Scientist: How does a small helical protein grip a surface where greasy leucines lie among charged arginines and carboxylates? That is the problem posed by this site on a TrkA-N domain-containing protein from Haloarchaeobius.

The target sequence is: MKRLFYAVPSPNTEYDPGPWSRTAARTTSPPTMIQNPRGRDEPPVDAWYVLGGGPVGEQVARRLADVGLRARYVDDSHESSVVPSHEADPTDVQALETTGIGPGSTVVVATRHDRTNLLAAQLVRVHFDPDRIIVLANRPSSVRLFEEAGHESVCAATALSTGVAEAL

The starting 73-residue minibinder is: MTVDEIYEKAEKLTEEEMKGESKKQVLAQLRLLKETQEEDDESPEEALKYFKVLPEQFPEMEEIYKELEKLAQ

This is the structural model for those sequences.
Amino acid sequence: MKRLFYAVPSPNTEYDPGPWSRTAARTTSPPTMIQNPRGRDEPPVDAWYVLGGGPVGEQVARRLADVGLRARYVDDSHESSVVPSHEADPTDVQALETTGIGPGSTVVVATRHDRTNLLAAQLVRVHFDPDRIIVLANRPSSVRLFEEAGHESVCAATALSTGVAEAL
Amino acid sequence: MTVDEIYEKAEKLTEEEMKGESKKQVLAQLRLLKETQEEDDESPEEALKYFKVLPEQFPEMEEIYKELEKLAQ
């Protein structure tokens, strides 16, 4: 019985099949503290996935990461990110299957189109059953409709206008 | 049949055949889709993509969706 492949030779065994990292420049792995795989690979209680939104969605994911959440960004039209990201259409169930969304996840649906956000939220609920779905309402009138449709919603336009008014 | 007519038929069938919270939720979704309908409503088949998940969420929508699917074909 050999379980020595974790103990003695400390090559980075957590990912022996080295997936080809595109290595844009010297974007590097996290710190190399490899003795405690639970500390590094500990599954977050809740992973947070931000679907779509371009620069706005990326910023949401970055702010979630800044407060210590494990955040991922998912979009098919925006790819520069300091947050782990996946290239996928938020309404493509097969593409989303590779992201890790599932029970235990919180999903933020943040595209610029409320009808896309409705569809994505419904598909995510049906196919992945995450613990929580938060839907960005790009139009104030959509907040109530998302809520009546059974979705937790946050209004981007109201938050922006409130912030401007308070800055006066 | 136009996309507007598909939405109107869906709303009418939902009002006639569904009840309670399920009806309210479906009507809210249809209202949202109708209010956000824009340049991409070129075909009823594309509009139906937004409805296709409804039978999975609401069993009452199975027969309604089949009716809408026939009208779009």

Colleague: Its second and third helices lie against that surface. Every structure and outcome here is computed, not measured. Residues we name with numbers above 100 are the target's, and the rest are the binder's. Each variant is built on, and compared with, the best design so far.

Scientist: Take Gln29→Phe with Thr36→Ala. Gln29 touches Leu118 and Ala149 and hydrogen-bonds to Gln122, while Thr36 meets Arg139 and makes a backbone hydrogen bond to Arg115.

Colleague: Predicted affinity is far lower, and no reliable binding position emerges. The ring may crowd a partly polar spot, or alanine may leave a gap.

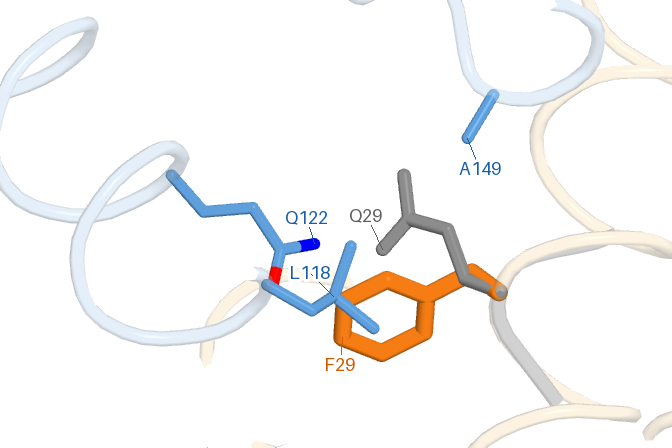
Gln29→Phe, overlaid on the earlier pose near Leu118, Gln122 and Ala149, with the old side chain gray, the new one orange and target residues blue. In every panel, a dashed line is a polar contact in that particular model; some don't hold up in repeat predictions, and the text doesn't count them.

Scientist: What about Val3→Ile, Arg31→Glu, Glu42→Tyr and Leu54→Ile? Arg31 lies against Leu145 and forms a salt bridge with Glu148. Leu54 grazes Gln122, and the others have no lasting contact.

Colleague: This is a poorer predicted binder. Glu31 keeps Leu145 but loses the bridge, and Tyr42 only brushes Arg115. Putting an acid near Glu148 is a plausible cost, though contacts change elsewhere too.

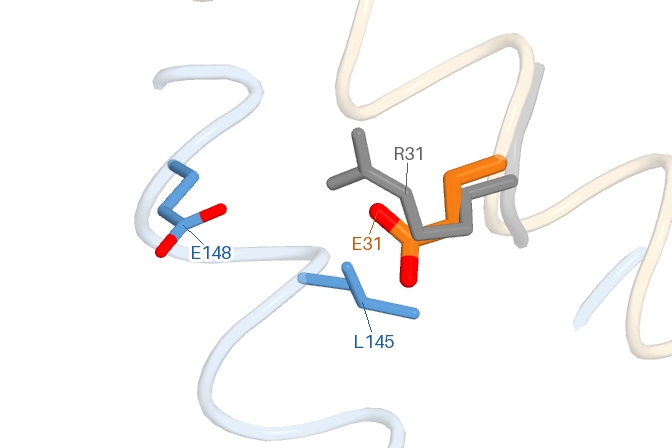
Arg31→Glu beside Leu145 and Glu148.

Scientist: And Leu33→Met with Gln37→His? Leu33 rests on Arg115 and Leu118, and Gln37 just reaches Arg115.

Colleague: It is expected to be a weaker binder, and it docks differently. Met33 retains only Arg115, and His37 makes no stable contact. Branched leucine may fit against Leu118 better than flexible methionine.

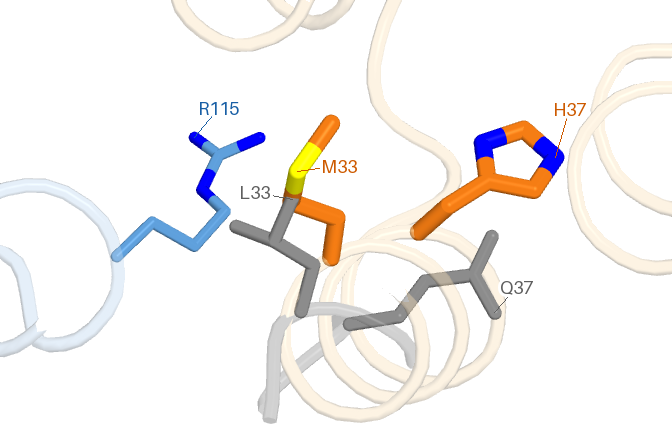
Leu33→Met and Gln37→His near Arg115, with the old binder overlaid on the new pose.

Scientist: Consider Ala28→Tyr, Val53→Tyr, Glu56→His and Gln57→Thr. Ala28 sits against Glu148 and Ala149, Val53 against Gln122 and Leu123, and Glu56 against Val126. Gln57 hydrogen-bonds to Gln122.

Colleague: The result is a much poorer predicted binder, with no dependable placement. Large rings in place of small interface residues could hold the helices off the surface, but no swap is isolated.

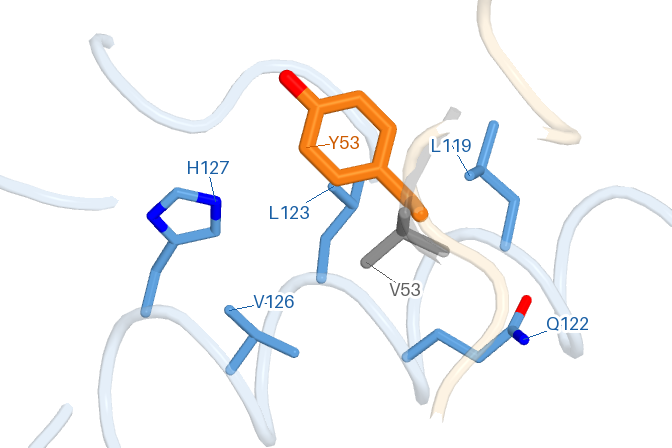
Val53→Tyr, overlaid on the earlier pose near Gln122, Leu123 and Val126.

Scientist: How about Gln25→Pro and Lys49→Gln? Gln25 contacts Ala149, and Lys49 skims Leu119.

Colleague: Predicted affinity is lower. Pro25 touches Gln122 and Ala149, Gln49 leaves the target, and the hydrogen bonds from Tyr7 to Arg115 and Gln29 to Gln122 disappear. Proline lacks a backbone NH and may disturb the second helix.

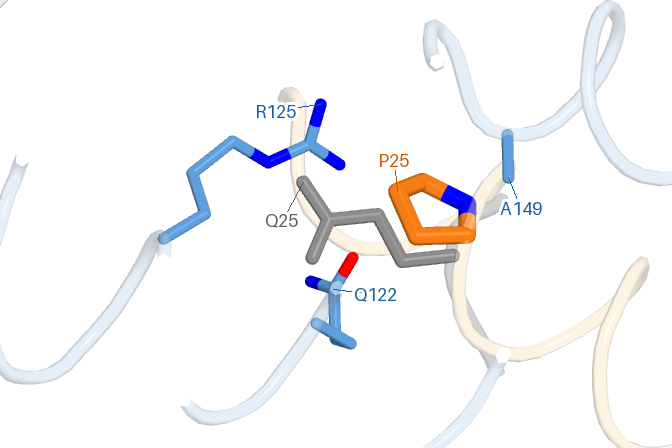
Gln25→Pro near Gln122, Arg125 and Ala149, with the old binder overlaid on the new pose.

Scientist: Suppose we take Ala28→Glu and Gln29→Asp, where alanine meets Glu148 and Ala149, and glutamine meets Leu118, Gln122 and Ala149.

Colleague: That gives a weaker binder in the predictions. Asp29 keeps the Gln122 hydrogen bond and pairs with Arg125, but loses its packing, and Glu28 lands close to Glu148. The binder shifts, perhaps because those like charges repel.

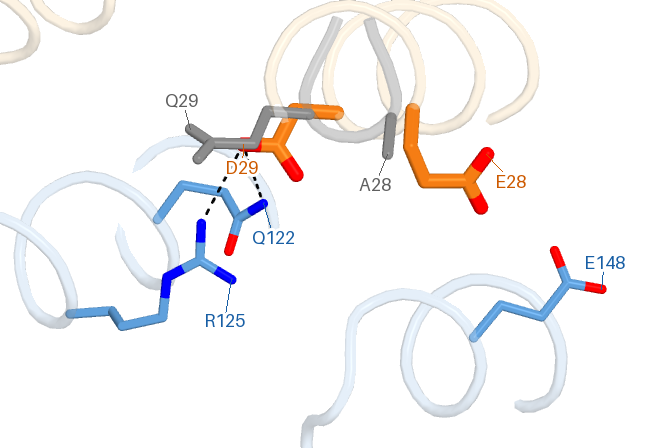
Gln29→Asp and Ala28→Glu near Gln122, Arg125 and Glu148, with the old binder overlaid on the new pose.

Scientist: What of Gln25→Asn, Gln29→Asp, Arg31→Lys and Glu35→Leu? The glutamines share Ala149, Arg31 bridges to Glu148, and Glu35 lightly touches Arg139, Ser141 and Leu145.

Colleague: Expected binding is much weaker, and the complex has no trustworthy arrangement. Shortening the side chains at 25, 29 and 31 together may leave them unable to reach their partners.

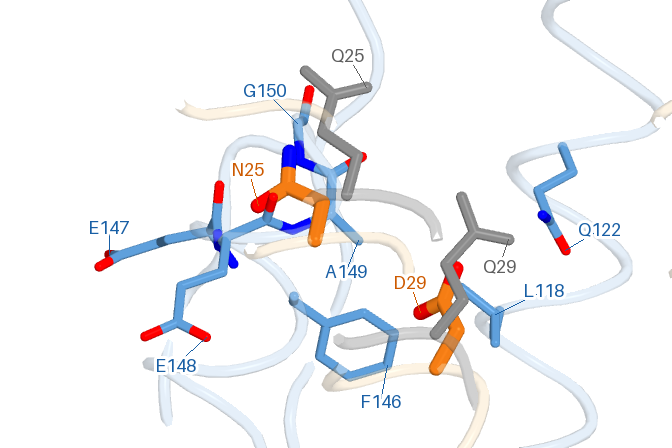
Gln29→Asp and Gln25→Asn, overlaid on the earlier pose near Leu118, Gln122, Glu148 and Ala149.

Scientist: And Asp40→Met with Glu45→Gln? Neither original residue has a lasting contact with the target.

Colleague: This is a better predicted binder, so both swaps carry forward. Met40, in a loop, lies against Arg115, while Gln45 stays clear. Leu33 and Thr36 now hydrogen-bond to Arg115, and Lys24 reaches Glu148, although Gln29 loses its bond to Gln122. Arginine has a greasy stem and a flat face, which methionine may usefully cover.

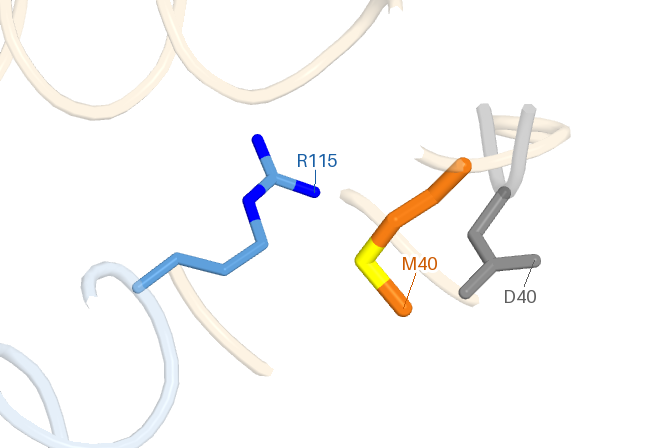
Asp40→Met beside Arg115, with the old binder overlaid on the new pose.

Scientist: What happens with Val3→Ile and Met61→Ile? Both positions lack steady contact with the target.

Colleague: Predicted affinity falls sharply. Neither isoleucine engages the target, and Met40 even gains His113, so the contacts don't explain it. The binder's internal packing might be disturbed.

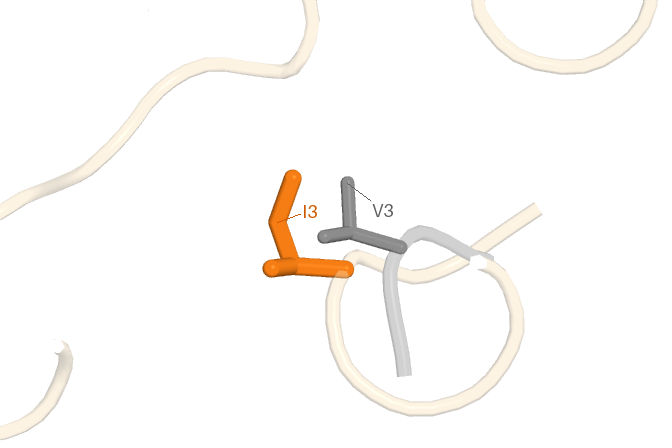
Val3→Ile, with no target residue near enough to draw.

Scientist: Take Ala28→Phe, Gln29→Leu, Glu38→Asp and Glu42→Lys. Ala28 now nestles against Leu145, Glu148 and Ala149, and Gln29 against Leu118 and Gln122. Glu38 is free, and Glu42 pairs with Arg115.

Colleague: It is expected to be a far weaker binder, without a credible docking position. Bulk at 28 is again suspect, and lysine puts a positive charge where an acid complemented Arg115.

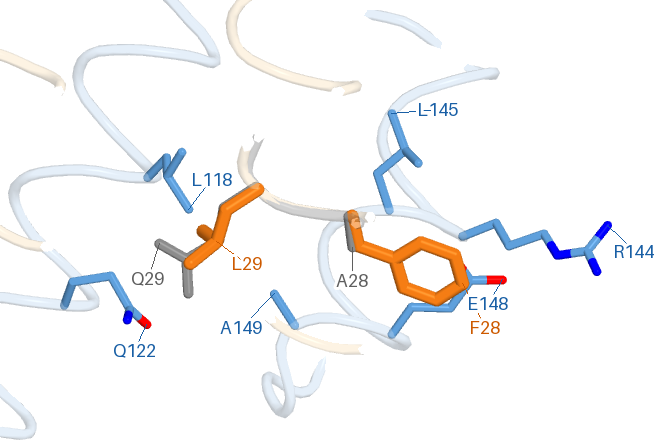
Ala28→Phe and Gln29→Leu, overlaid on the earlier pose near Leu118, Gln122, Leu145 and Ala149.

Scientist: How about Glu21→Asp, Gln25→Phe, Leu32→Glu and Thr36→Ser? Glu21 grazes Glu148, Gln25 touches Ala149, and Thr36 hydrogen-bonds to Arg115. Leu32 sits among Asp114, Arg115, Leu118, Leu145 and Phe146.

Colleague: Predicted affinity is much lower, and no convincing complex forms. Glu32 is the likeliest cause, since burying a carboxylate among hydrophobic residues, next to Asp114, should be costly.

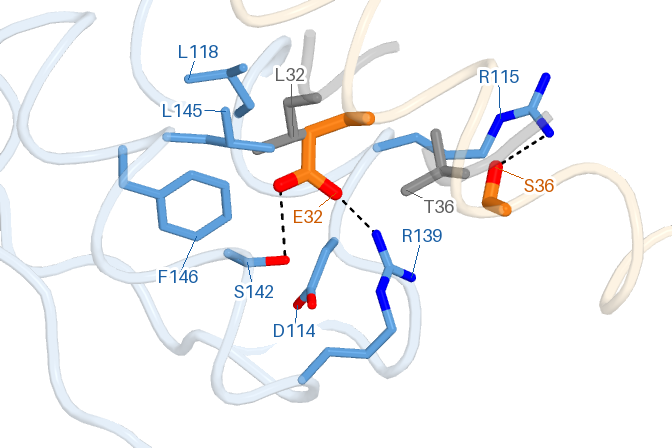
Leu32→Glu and Thr36→Ser near Asp114, Arg115, Leu118, Leu145 and Phe146.

Scientist: Then Glu21→Tyr, Leu32→Met, Leu33→Gln and Glu39→Ile? Glu21 is at the fringe by Glu148, both leucines touch Arg115 and Leu118, and Glu39 pairs with Arg139.

Colleague: This is a far poorer predicted binder, and its position is uncertain. Making 33 polar while removing the charge at 39 probably sacrifices both hydrophobic packing and a salt bridge.

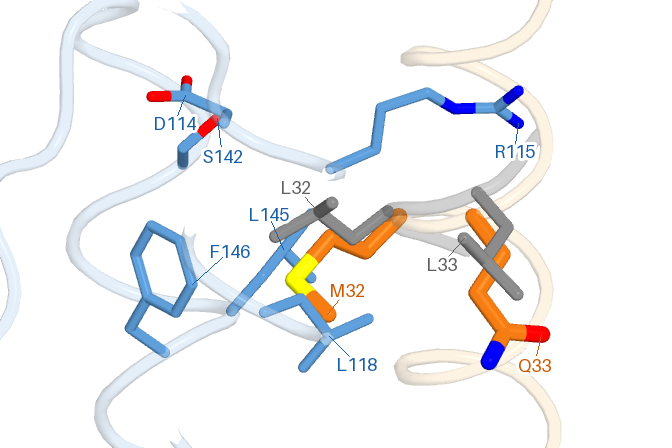
Leu32→Met and Leu33→Gln, overlaid on the earlier pose near Arg115, Leu118, Leu145 and Phe146.

Scientist: What about Glu38→Asp with Pro55→Ala? Neither holds a contact at present.

Colleague: Predicted affinity is higher, and this becomes the best design so far. Asp38 forms a salt bridge with Arg139, Glu39 adds packing there, and Val53 reaches Val126. Ala55 stays off the target but may steady the third helix, so either swap could matter. Asp38 also appeared alongside Phe28 and Lys42, which suggests that variant suffered from its other swaps.

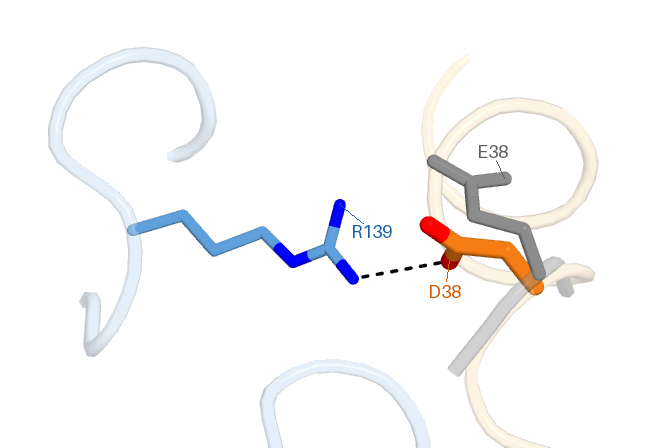
Glu38→Asp beside Arg139.

Scientist: Consider Lys24→Pro and Leu32→Met. Lys24 leans on Glu148, and Leu32 on Asp114, Leu118, Leu145 and Phe146.

Colleague: We would expect a weaker binder. Pro24 scarcely reaches Glu148, Met32 trades Asp114 for Ser142, and Gln25 loses a hydrogen bond it had acquired to Arg125. Methionine keeps the hydrophobic partners, so proline in the helix may bear part of the cost.

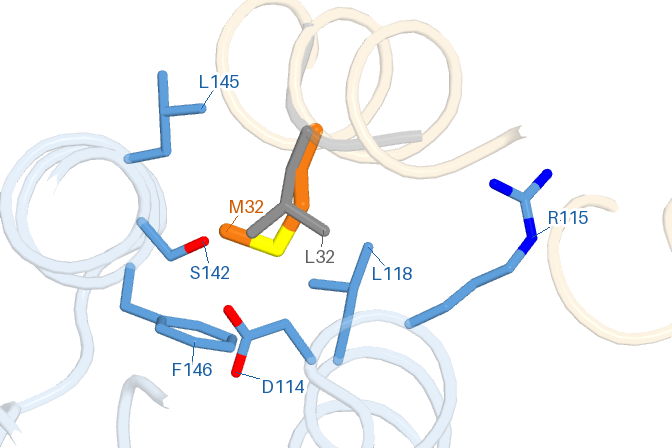
Leu32→Met near Asp114, Leu118, Ser142, Leu145 and Phe146.

Scientist: And Gln29→Lys with Val53→Ala? Gln29 lies on Leu118 and Gln122, and Val53 on Gln122, Leu123 and Val126.

Colleague: Predicted affinity drops steeply. Lys29 touches Leu118 and Ala149 and hydrogen-bonds to Gln122, but Ala53 makes only glancing contacts, and Gln25 lets go of Arg125. Alanine probably underfills valine's space, and lysine may be unwelcome near Arg125.

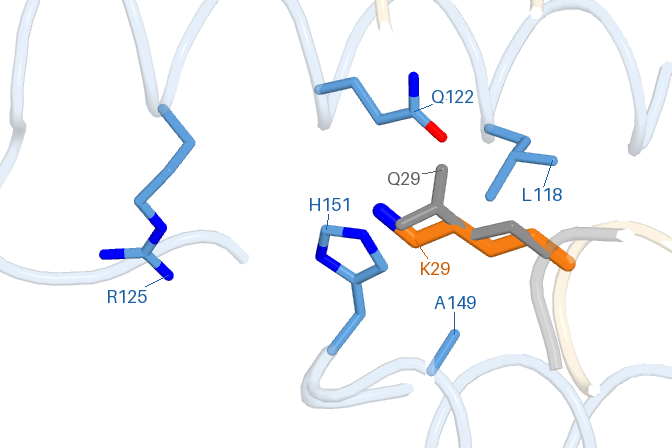
Gln29→Lys near Leu118, Gln122, Arg125 and Ala149.

Scientist: What of Gln25→Arg, Glu39→Tyr, Glu42→Phe and Lys49→Leu? Gln25 hydrogen-bonds to Arg125, Glu39 pairs with Arg139, Glu42 pairs with Arg115, and Lys49 covers Leu119.

Colleague: That makes a much poorer predicted binder, in a shifted position. Tyr39 hydrogen-bonds to Asp114, and Phe42 touches Arg115, Leu118 and Leu119, while Arg25 and Leu49 hardly engage. The new aromatic contacts apparently cannot repay the lost salt bridges and hydrogen bond.

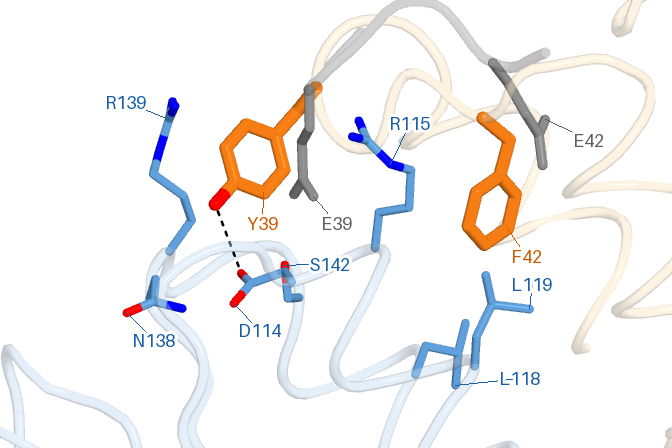
Glu39→Tyr and Glu42→Phe near Asp114, Arg115, Leu119 and Arg139, with the old binder overlaid on the new pose.

Scientist: Take Leu33→Tyr and Glu56→Thr. Leu33 touches Arg115 and Leu118, with a backbone hydrogen bond to Arg115, and Glu56 hydrogen-bonds to His127.

Colleague: The variant is expected to bind far more weakly. Tyr33 keeps its neighbours but loses the backbone bond, and Thr56 meets Val126 instead of His127. Lys24, Gln25 and Ala28 also shed contacts. Tyrosine may be too large here, or threonine too short.

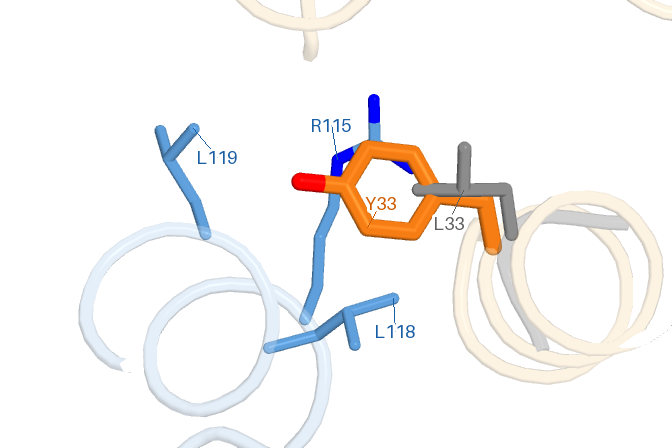
Leu33→Tyr near Arg115, Leu118 and Leu119.

Scientist: How about Ser22→Asp, Ser43→Thr, Ala47→Leu and Tyr50→Phe? Only Tyr50 has steady contacts, with Arg115 and Leu119.

Colleague: It is a better predicted binder, and all four swaps are kept. Phe50 adds Leu118, Leu47 brushes Arg115, and Glu42 settles against that arginine, while Asp22 and Thr43 stay off the target. Dropping the hydroxyl may suit the leucine patch, though the credit cannot be divided.

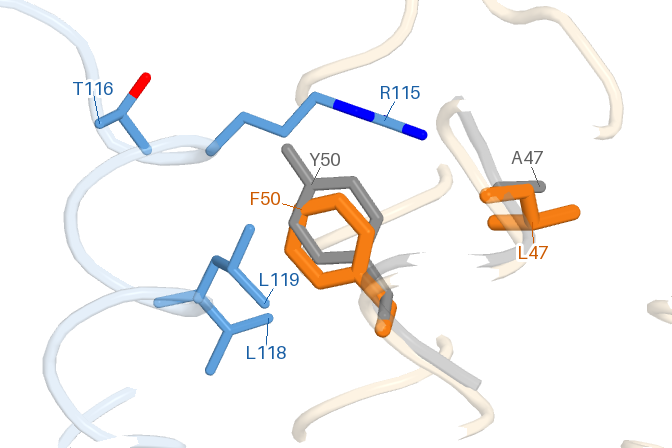
Tyr50→Phe and Ala47→Leu near Arg115, Thr116, Leu118 and Leu119.

Scientist: Which design comes out best overall?

Colleague: That one, with a confidently modelled interface and far higher predicted affinity than the start. It carries Ser22→Asp, Glu38→Asp, Asp40→Met, Ser43→Thr, Glu45→Gln, Ala47→Leu, Pro55→Ala and Tyr50→Phe.

Its sequence is: MTVDEIYEKAEKLTEEEMKGEDKKQVLAQLRLLKETQDEMDETPQELLKFFKVLAEQFPEMEEIYKELEKLAQ

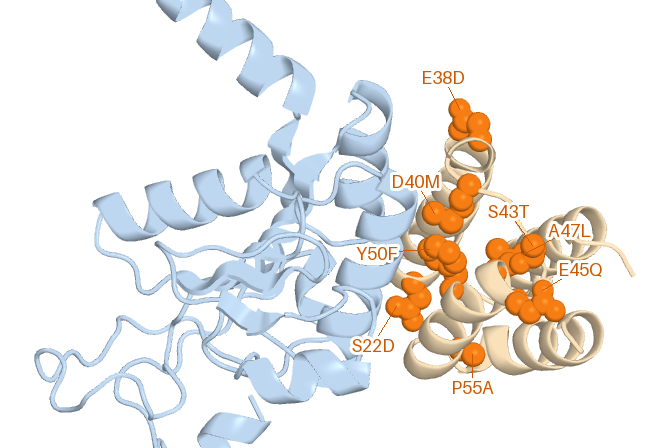
The final complex, with the target pale blue, the binder pale orange and side chains that differ from the start as orange spheres.

Scientist: So what does this target want from a binder?

Colleague: The predictions favor a closely fitted hydrophobic centre: Leu32 against Leu118, Leu145 and Phe146, Leu33 and Phe50 around Leu118, and Val53 against Leu123 and Val126. Position 28 appears to need a small side chain.

Around that centre, they favor complementing the arginines. Asp38 and Glu39 pair with Arg139, while Glu42 and Glu46 pair with Arg115, which Met40 covers and Thr36 hydrogen-bonds. Long polar side chains suit the remaining positions, with Gln25 at Arg125, Gln29 and Gln57 at Gln122, and Glu56 at His127.

They disfavor rings at 28, 29 or 33, charge at 32, acids facing Glu148, prolines at 24 or 25, shrinking Val53, and removing the acids that meet the arginines. Since the swaps all come in groups, each of these preferences remains an inference.